Interviewer: Which surface of lactoylglutathione lyase does this nanobody cover?

Designer: Mostly a pair of loops and the neighboring strands, with a helix at the edge. The structures and binding effects discussed here are all computed, not measured.

Interviewer: The target sequence is: MRYLHTMIRVVDLDASIKFYTQGLGFKLVKKNDYEADRFSLAFLEADQDEGRSTQIELTHNWDTKSYERGNAYGHVAYAVDSIDELQAKLKQAGYDLSWGPGKTPDGKTKMAFVDDPDGYEIELLEYR

The starting nanobody is: QVQLVESGGGLVQAGGSLRLSCAASGSISDFEKMGWYRQAPGKERELVAAILIPSGTAYYADSVKGRFTISRDNAKNTVYLQMNSLKPEDTAVYYCAAKRSQSTSIYWGQGTQVTVSS

The predicted pose of the binder on its target:
Amino acid sequence: MRYLHTMIRVVDLDASIKFYTQGLGFKLVKKNDYEADRFSLAFLEADQDEGRSTQIELTHNWDTKSYERGNAYGHVAYAVDSIDELQAKLKQAGYDLSWGPGKTPDGKTKMAFVDDPDGYEIELLEYR
Amino acid sequence: QVQLVESGGGLVQAGGSLRLSCAASGSISDFEKMGWYRQAPGKERELVAAILIPSGTAYYADSVKGRFTISRDNAKNTVYLQMNSLKPEDTAVYYCAAKRSQSTSIYWGQGTQVTVSS
Repeated sequence: MRYLHTMIRVVDLDASIKFYTQGLGFKLVKKNDYEADRFSLAFLEADQDEGRSTQIELTHNWDTKSYERGNAYGHVAYAVDSIDELQAKLKQAGYDLSWGPGKTPDGKTKMAFVDDPDGYEIELLEYR
Repeated sequence: QVQLVESGGGLVQAGGSLRLSCAASGSISDFEKMGWYRQAPGKERELVAAILIPSGTAYYADSVKGRFTISRDNAKNTVYLQMNSLKPEDTAVYYCAAKRSQSTSIYWGQGTQVTVSS
């Protein structure tokens, strides 16, 4: 069994693609429009997921303007080499961290969060 | 809606201690995270300490690690910041912050002044 992707529904596909590519440095792997069913899919891959094809799937339903996300789902997490360098890149693209950064008491883990355009939380973990 | 009210700030000499309290007007149990930010004049607001509400995991800025301790009391809907071995560099307005899961909004308190004299 191998993990392939997490799917999330987004209200503005172009804004989400911009955030993940220009903000987080993801690669847009594939984008398809399905006109008969009136939706689009975009698949993006984090920069260090080389050879694994582990992706986020963005689903844009053309006729939907909002979603009820609830309070049960939490977040996905990515390991990053440097939260400080990523924050600088985010700021240059017009974004920022939503929470943090901070370190655990033993100093082994640095943590931060960023929100995507729809409010999906992304946990960023820097291990020593 | 939930309101956050800080208390416990003031003037203290270097090496002293203060305990900040952040009282929420409602339940904190459905927040994902709560914490303390601070802002000194002419500087950006920075995280000081945070706690993940479900797990109780604490996170700290490097500048305060080992000196400050965040804790919570769910029954009182209150988060605390114990500040020991205070330095003049800790002088700032301290803000309580809370964020719900899957929300883009952060709840902010009004802030409490901490001034550490040498």

Numbering runs sequentially along each chain, with no antibody scheme. Where do they meet?

Designer: Binder K33, A50, A97 and K99 gather around target W99, and both lysines form salt bridges with target E121. Binder Y59 and Y60 lie along the target loop at G102 to P105, while CDR3 reaches the loop at R69 to G74. Every swap is in the binder, and each variant is compared with the baseline, the best design so far.

Interviewer: In CDR3, S101 hydrogen-bonds to the backbone of target Y73, and I106 grazes target S98 and W99. If we make S101W/I106L, do we lose affinity?

Designer: Yes, predicted affinity falls sharply, and no reliable binding position emerges. Tryptophan may be too bulky for the serine's place, though either swap could be responsible.

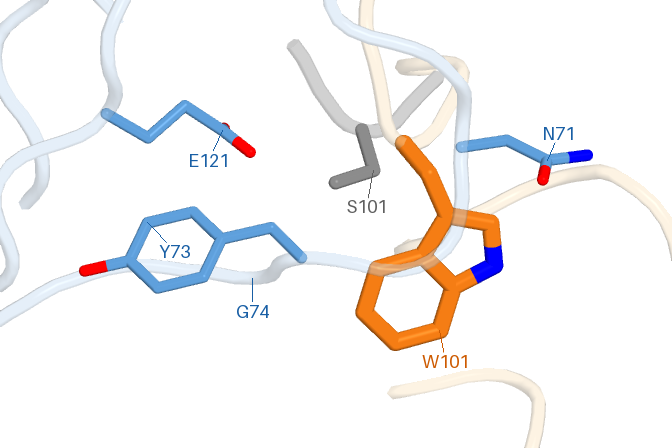
S101W overlaid on the baseline pose near target N71, Y73 and G74, with the old side chain gray, the new one orange and target residues blue. Throughout, dashed lines are the polar contacts of just the one model drawn; a bond that most other predictions lack is treated as absent in the text.

Interviewer: CDR1's K33 rests against target W99 and F113 and pairs with E121. Binder R100 skims that glutamate, and S101 has its backbone bond. Would K33W/R100N/S101E lose grip?

Designer: Yes, its predicted grip loosens greatly, leaving the pose uncertain. Removing positive charge and adding negative charge probably suits this acidic patch poorly.

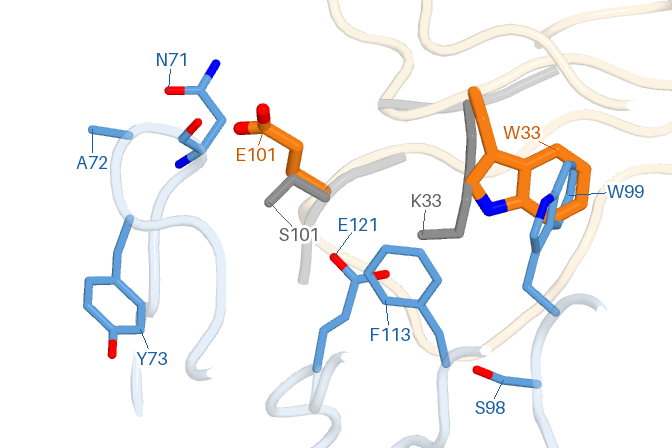
K33W and S101E overlaid on the baseline pose near target Y73, W99, F113 and E121.

Interviewer: Binder E32 hydrogen-bonds to target H75 and sits near the like-charged E121. In CDR2, L52 brushes target F113, and Y59 covers target G102 to T104 and M111. Will E32F/L52V/Y59F engage more strongly?

Designer: No, far less strongly in the prediction, with no dependable pose. The lost histidine bond may matter, but the swaps can't be separated.

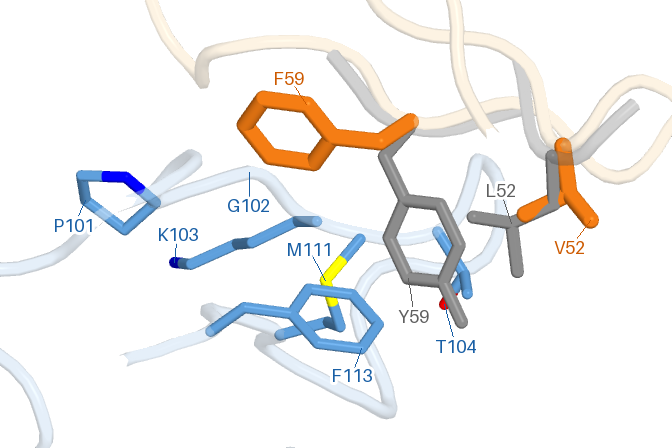
Y59F and L52V overlaid on the baseline pose near target K103, M111 and F113.

Interviewer: Binder G35 just reaches target W99, and S103 lightly touches target R69, D115 and G119. Does G35A/S103G cost affinity?

Designer: Yes, computed affinity drops steeply, and the binder's placement becomes unclear. Such faint contacts don't explain it.

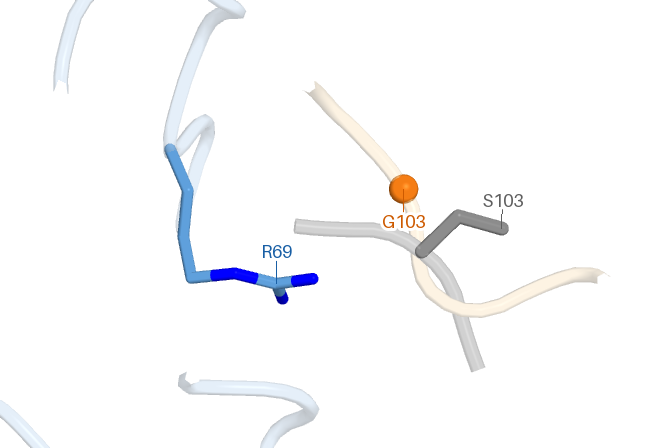
S103G overlaid on the baseline pose beside target R69.

Interviewer: With binder E32 bonded to target H75 and G35 beside target W99, would E32N/G35V lose grip?

Designer: Yes, its modelled grip is much looser, without a settled pose. Asparagine should ease charge repulsion, but valine may not fit where glycine sits.

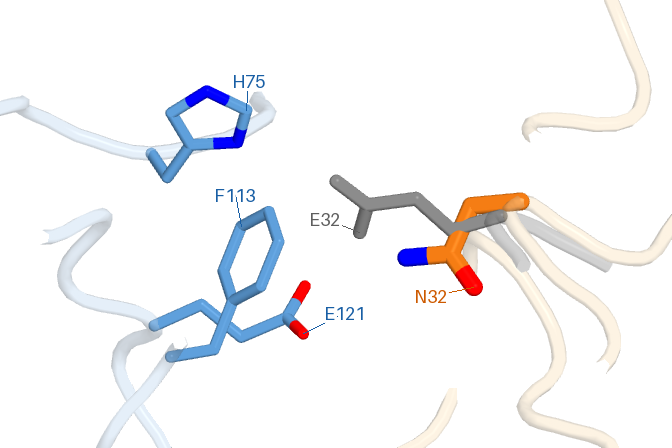
E32N overlaid on the baseline pose near target H75, F113 and E121.

Interviewer: Binder Y59 lies across target G102 to T104 and M111, while I106 grazes target S98 and W99. Will Y59L/I106V engage more strongly?

Designer: Yes, the prediction is stronger, and this becomes the baseline. Leucine keeps the tyrosine's partners, valine skims only S98, and binder Y37 gains contact with target W99. The smaller side chains may let the surfaces settle together.

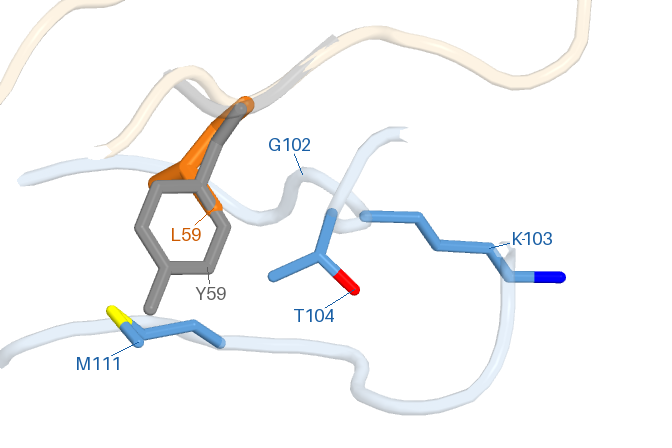
Y59L beside target G102, K103, T104 and M111.

Interviewer: Binder L52 now leans on target F113, and CDR3's A98 hardly reaches target W99. If we make L52Y/A98W, do we lose affinity?

Designer: Yes, predicted affinity falls a long way. Binder Y52 and L59 meet target W99, but Y37, A97 and K99 lose it, with K99 now against target S98. The new tryptophan finds no lasting partner. Added bulk seems to disturb the packing around W99.

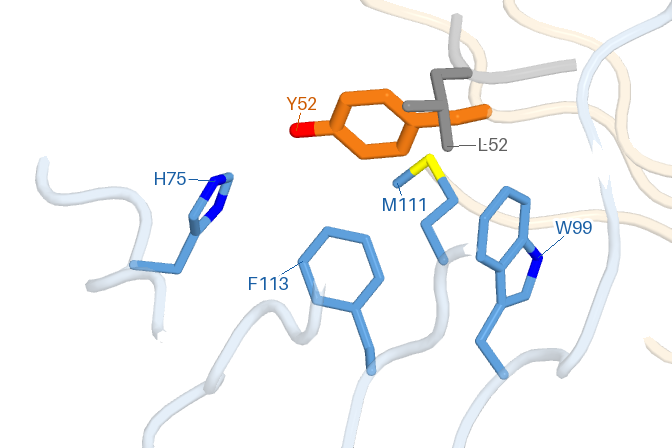
L52Y near target H75, W99, M111 and F113.

Interviewer: Binder K99 lies against target W99 and forms salt bridges with D115 and E121. Binder Q102 hydrogen-bonds with target R69 and G74, and T104 brushes target D115 and G119. Would K99F/Q102W/T104R lose grip?

Designer: Yes, its expected grip weakens drastically, and the pose is unreliable. Phenylalanine cannot form those salt bridges, which is one plausible cause.

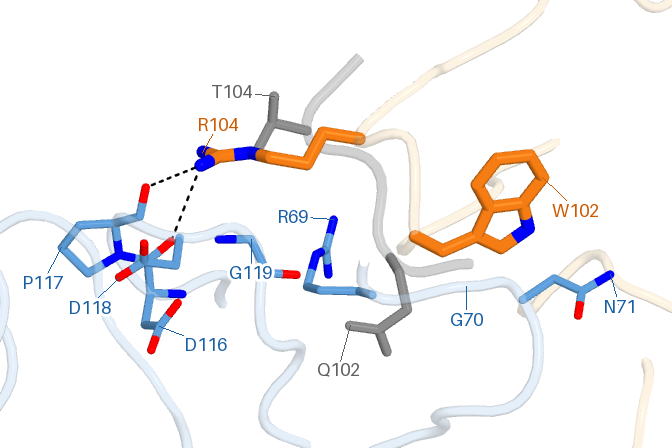
Q102W and T104R near target R69, N71, D118 and G119.

Interviewer: Binder L59 covers the target's K103 loop and M111, and S103 grazes target D115. Will L59R/S103G engage more strongly?

Designer: No, much less strongly as modelled, with no clear placement. Arginine may be unwelcome between methionine and lysine, but S103G also appeared in an earlier loss.

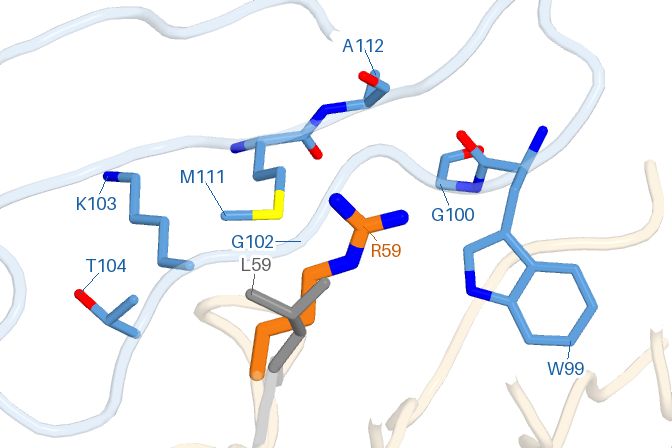
L59R overlaid on the baseline pose near target G102, K103, T104 and M111.

Interviewer: Binder K33 contacts target W99, F113 and E121, L59 covers the K103 loop, and V106 skims target S98. Does K33P/L59Y/V106I cost affinity?

Designer: Yes, computed affinity plunges, and no trustworthy pose remains. This is simply the starting design plus K33P, so it points to the proline, which removes the salt bridge and may distort CDR1.

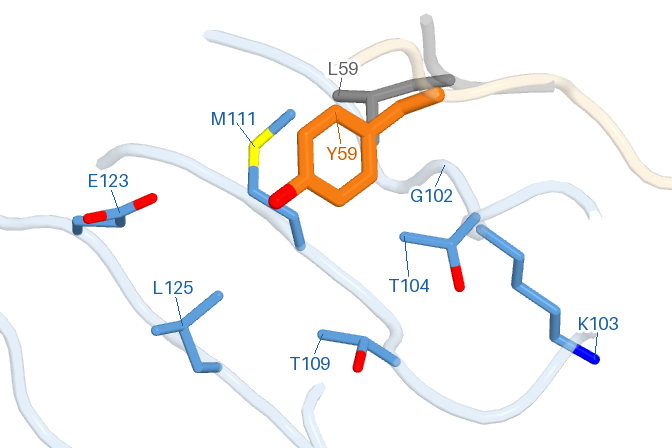
L59Y near target G102, K103, T104 and M111.

Interviewer: With binder L59 against target M111 and the K103 loop, and Q102 bonded to target R69 and G74, would L59H/Q102Y lose grip?

Designer: Yes, its predicted grip slackens badly, leaving its position in doubt. A ring at binder 102 may crowd the target loop, or histidine may be too polar at 59.

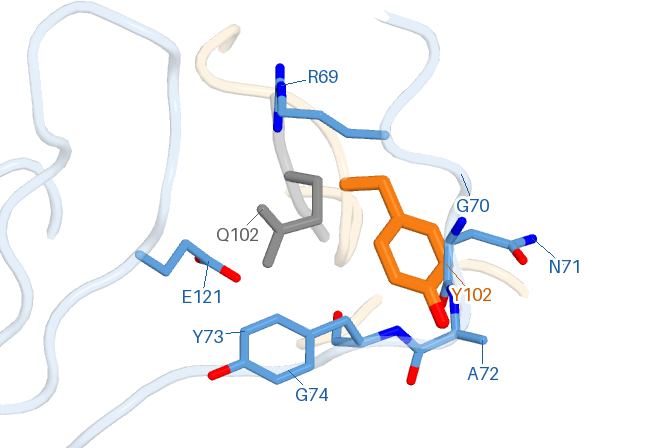
Q102Y overlaid on the baseline pose near target R69, N71, Y73 and G74.

Interviewer: Binder G35 is at the fringe of target W99, and A97 presses against it. Will G35F/A97G engage more strongly?

Designer: No, far less strongly by prediction, with the pose unresolved. Alanine, valine and phenylalanine at binder 35 all accompany large losses, suggesting little room there, though none appears alone.

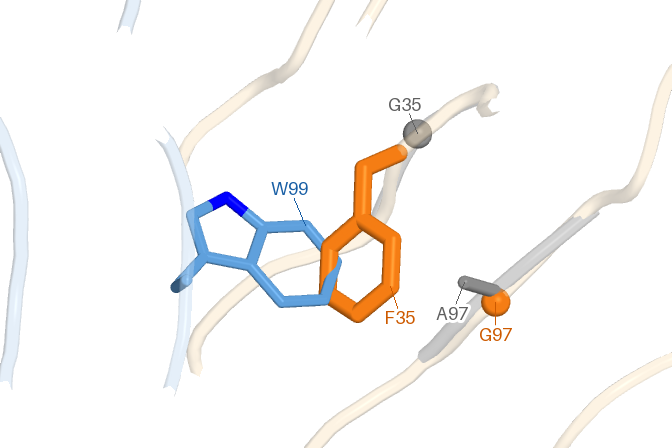
A97G and G35F overlaid on the baseline pose beside target W99.

Interviewer: Binder L59 still rests on target M111 and the K103 loop, and T104 lightly touches target D115 and G119. If we make L59D/T104F, do we lose affinity?

Designer: Yes, modelled affinity falls heavily, and no convincing arrangement appears. Burying aspartate against methionine is probably costly, and phenylalanine may suit its polar surroundings poorly.

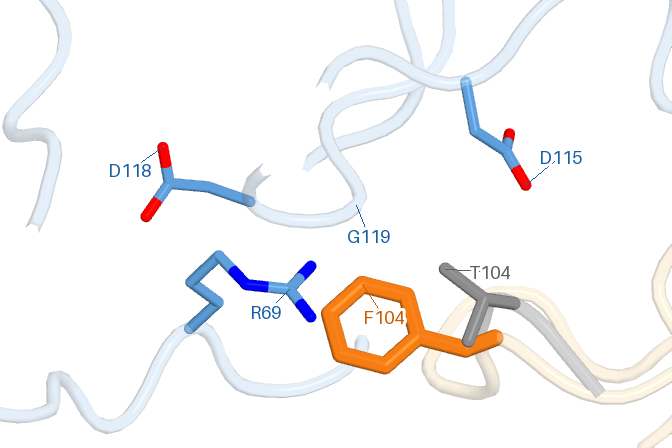
T104F overlaid on the baseline pose near target R69, D115, D118 and G119.

Interviewer: CDR2's A58 skims target K103 to P105, and binder Q102 hydrogen-bonds with target R69 and G74. Would A58T/Q102D lose grip?

Designer: No, its predicted grip tightens, making it the baseline. Threonine keeps the same light touch, while aspartate gives up those bonds and nestles against target N71. A shorter side chain may fit better, but the contacts don't clearly explain the gain.

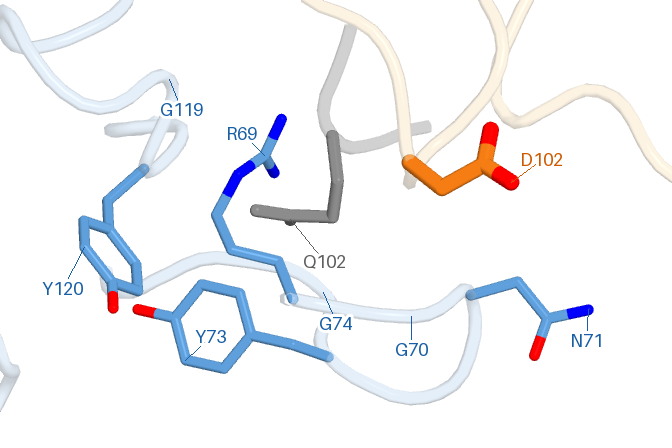
Q102D near target R69, N71, Y73 and G74.

Interviewer: Binder L52 now sits against target M111 and F113, and T104 against target G119. Will L52F/T104Q engage more strongly?

Designer: No, about as strongly in the prediction, so the baseline stays. Phenylalanine keeps the leucine's partners, and glutamine holds G119 while adding a hydrogen bond to the backbone of target P117. That bond may merely replace one with water.

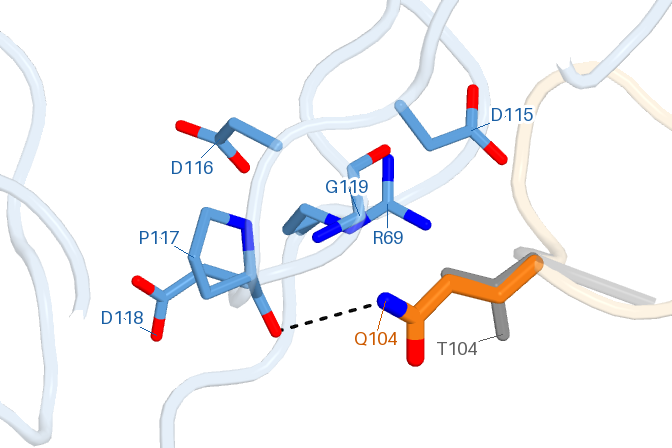
T104Q near target D115, P117 and G119.

Interviewer: Binder S103 brushes target R69, and V106 now leans on target W99. Does S103G/V106F cost affinity?

Designer: Yes, expected affinity drops greatly, and the pose is indeterminate. Phenylalanine may crowd W99. S103G also keeps recurring in losses, perhaps because glycine makes CDR3 too flexible.

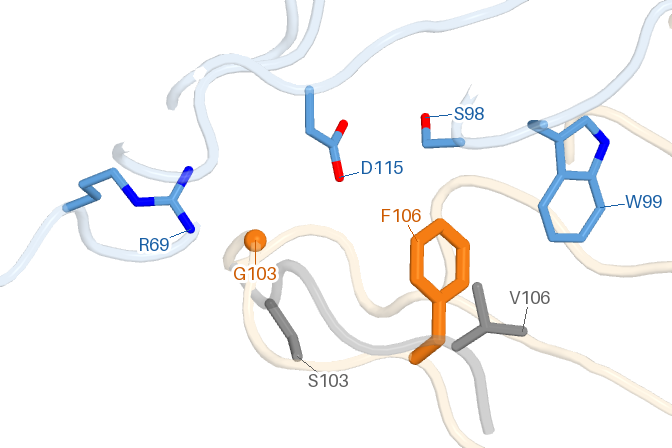
V106F and S103G overlaid or placed near target R69, S98, W99 and D115.

Interviewer: Binder E32 lies near target E121, L52 against target M111 and F113, and D102 against target N71. Would E32D/L52F/D102N lose grip?

Designer: No, its computed grip tightens, and all these swaps enter the baseline. Aspartate stays near the like charge, and phenylalanine keeps the same partners. Binder N102 bonds through its backbone to target R69, hydrogen-bonds to the backbones of G70 and Y73, and rests against Y73. A short neutral amide seems to suit that loop, though its contribution isn't isolated.

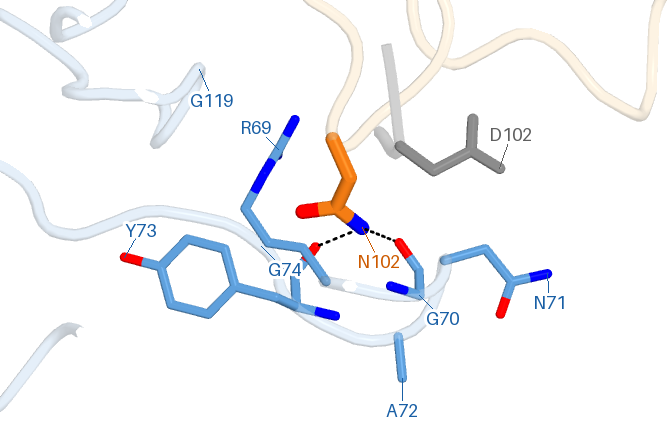
D102N near target R69, G70, N71 and Y73.

Interviewer: CDR1's M34 grazes target W99. Binder K99 lies against that ring and pairs with target D115 and E121, while S103 skims target R69 and D115. Will M34T/K99H/S103E engage more strongly?

Designer: No, much less strongly as predicted, with no credible pose. Mostly uncharged histidine probably cannot sustain the salt bridges, and glutamate may repel target D115.

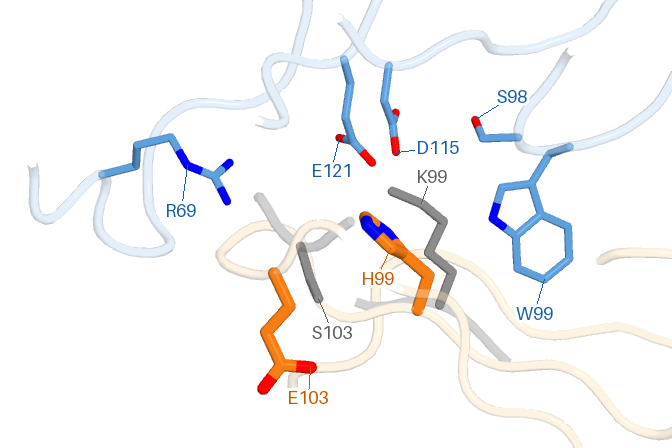
K99H and S103E near target R69, W99, D115 and E121.

Interviewer: Which design comes out best overall?

Designer: The one carrying E32D/L52F/A58T/Y59L/Q102N/I106V, predicted to bind far better than the start, with a confidently modelled interface.

Its sequence is: QVQLVESGGGLVQAGGSLRLSCAASGSISDFDKMGWYRQAPGKERELVAAIFIPSGTTLYADSVKGRFTISRDNAKNTVYLQMNSLKPEDTAVYYCAAKRSNSTSVYWGQGTQVTVSS

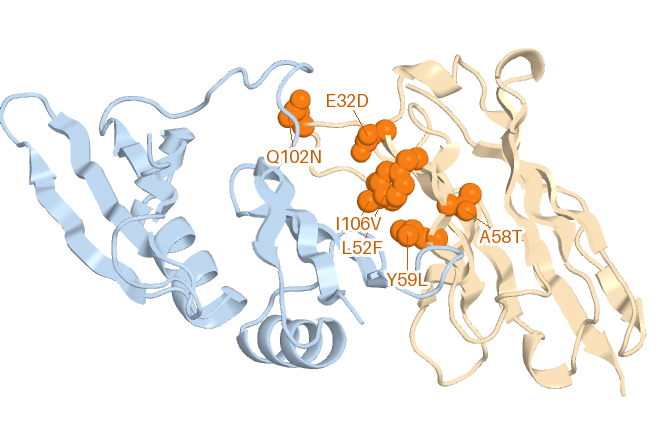
The final complex, with the target pale blue, the binder pale orange and side chains that differ from the start as orange spheres.

Interviewer: So what does this target want from a binder?

Designer: The predictions favor a close fit around target W99, with small alanines at binder 50 and 97 and tyrosine at 37. They favor lysines at binder 33 and 99, whose carbon chains lie against that ring while their charges meet target E121 and, for K99, D115. Hydrophobic binder F52 and L59 cover target F113 and M111, and a short polar side chain at binder 102, such as asparagine, suits the target's R69 to Y73 loop. Framework contacts persist too: binder Y60, D62 and K65 hold target K103 and P105, and E44 pairs with target K91.

The predictions disfavor replacing either central lysine, enlarging binder G35, putting glycine at 103, charge at 59, or large rings in CDR3. Because the swaps come in groups, these warnings are mostly patterns rather than verdicts on single residues.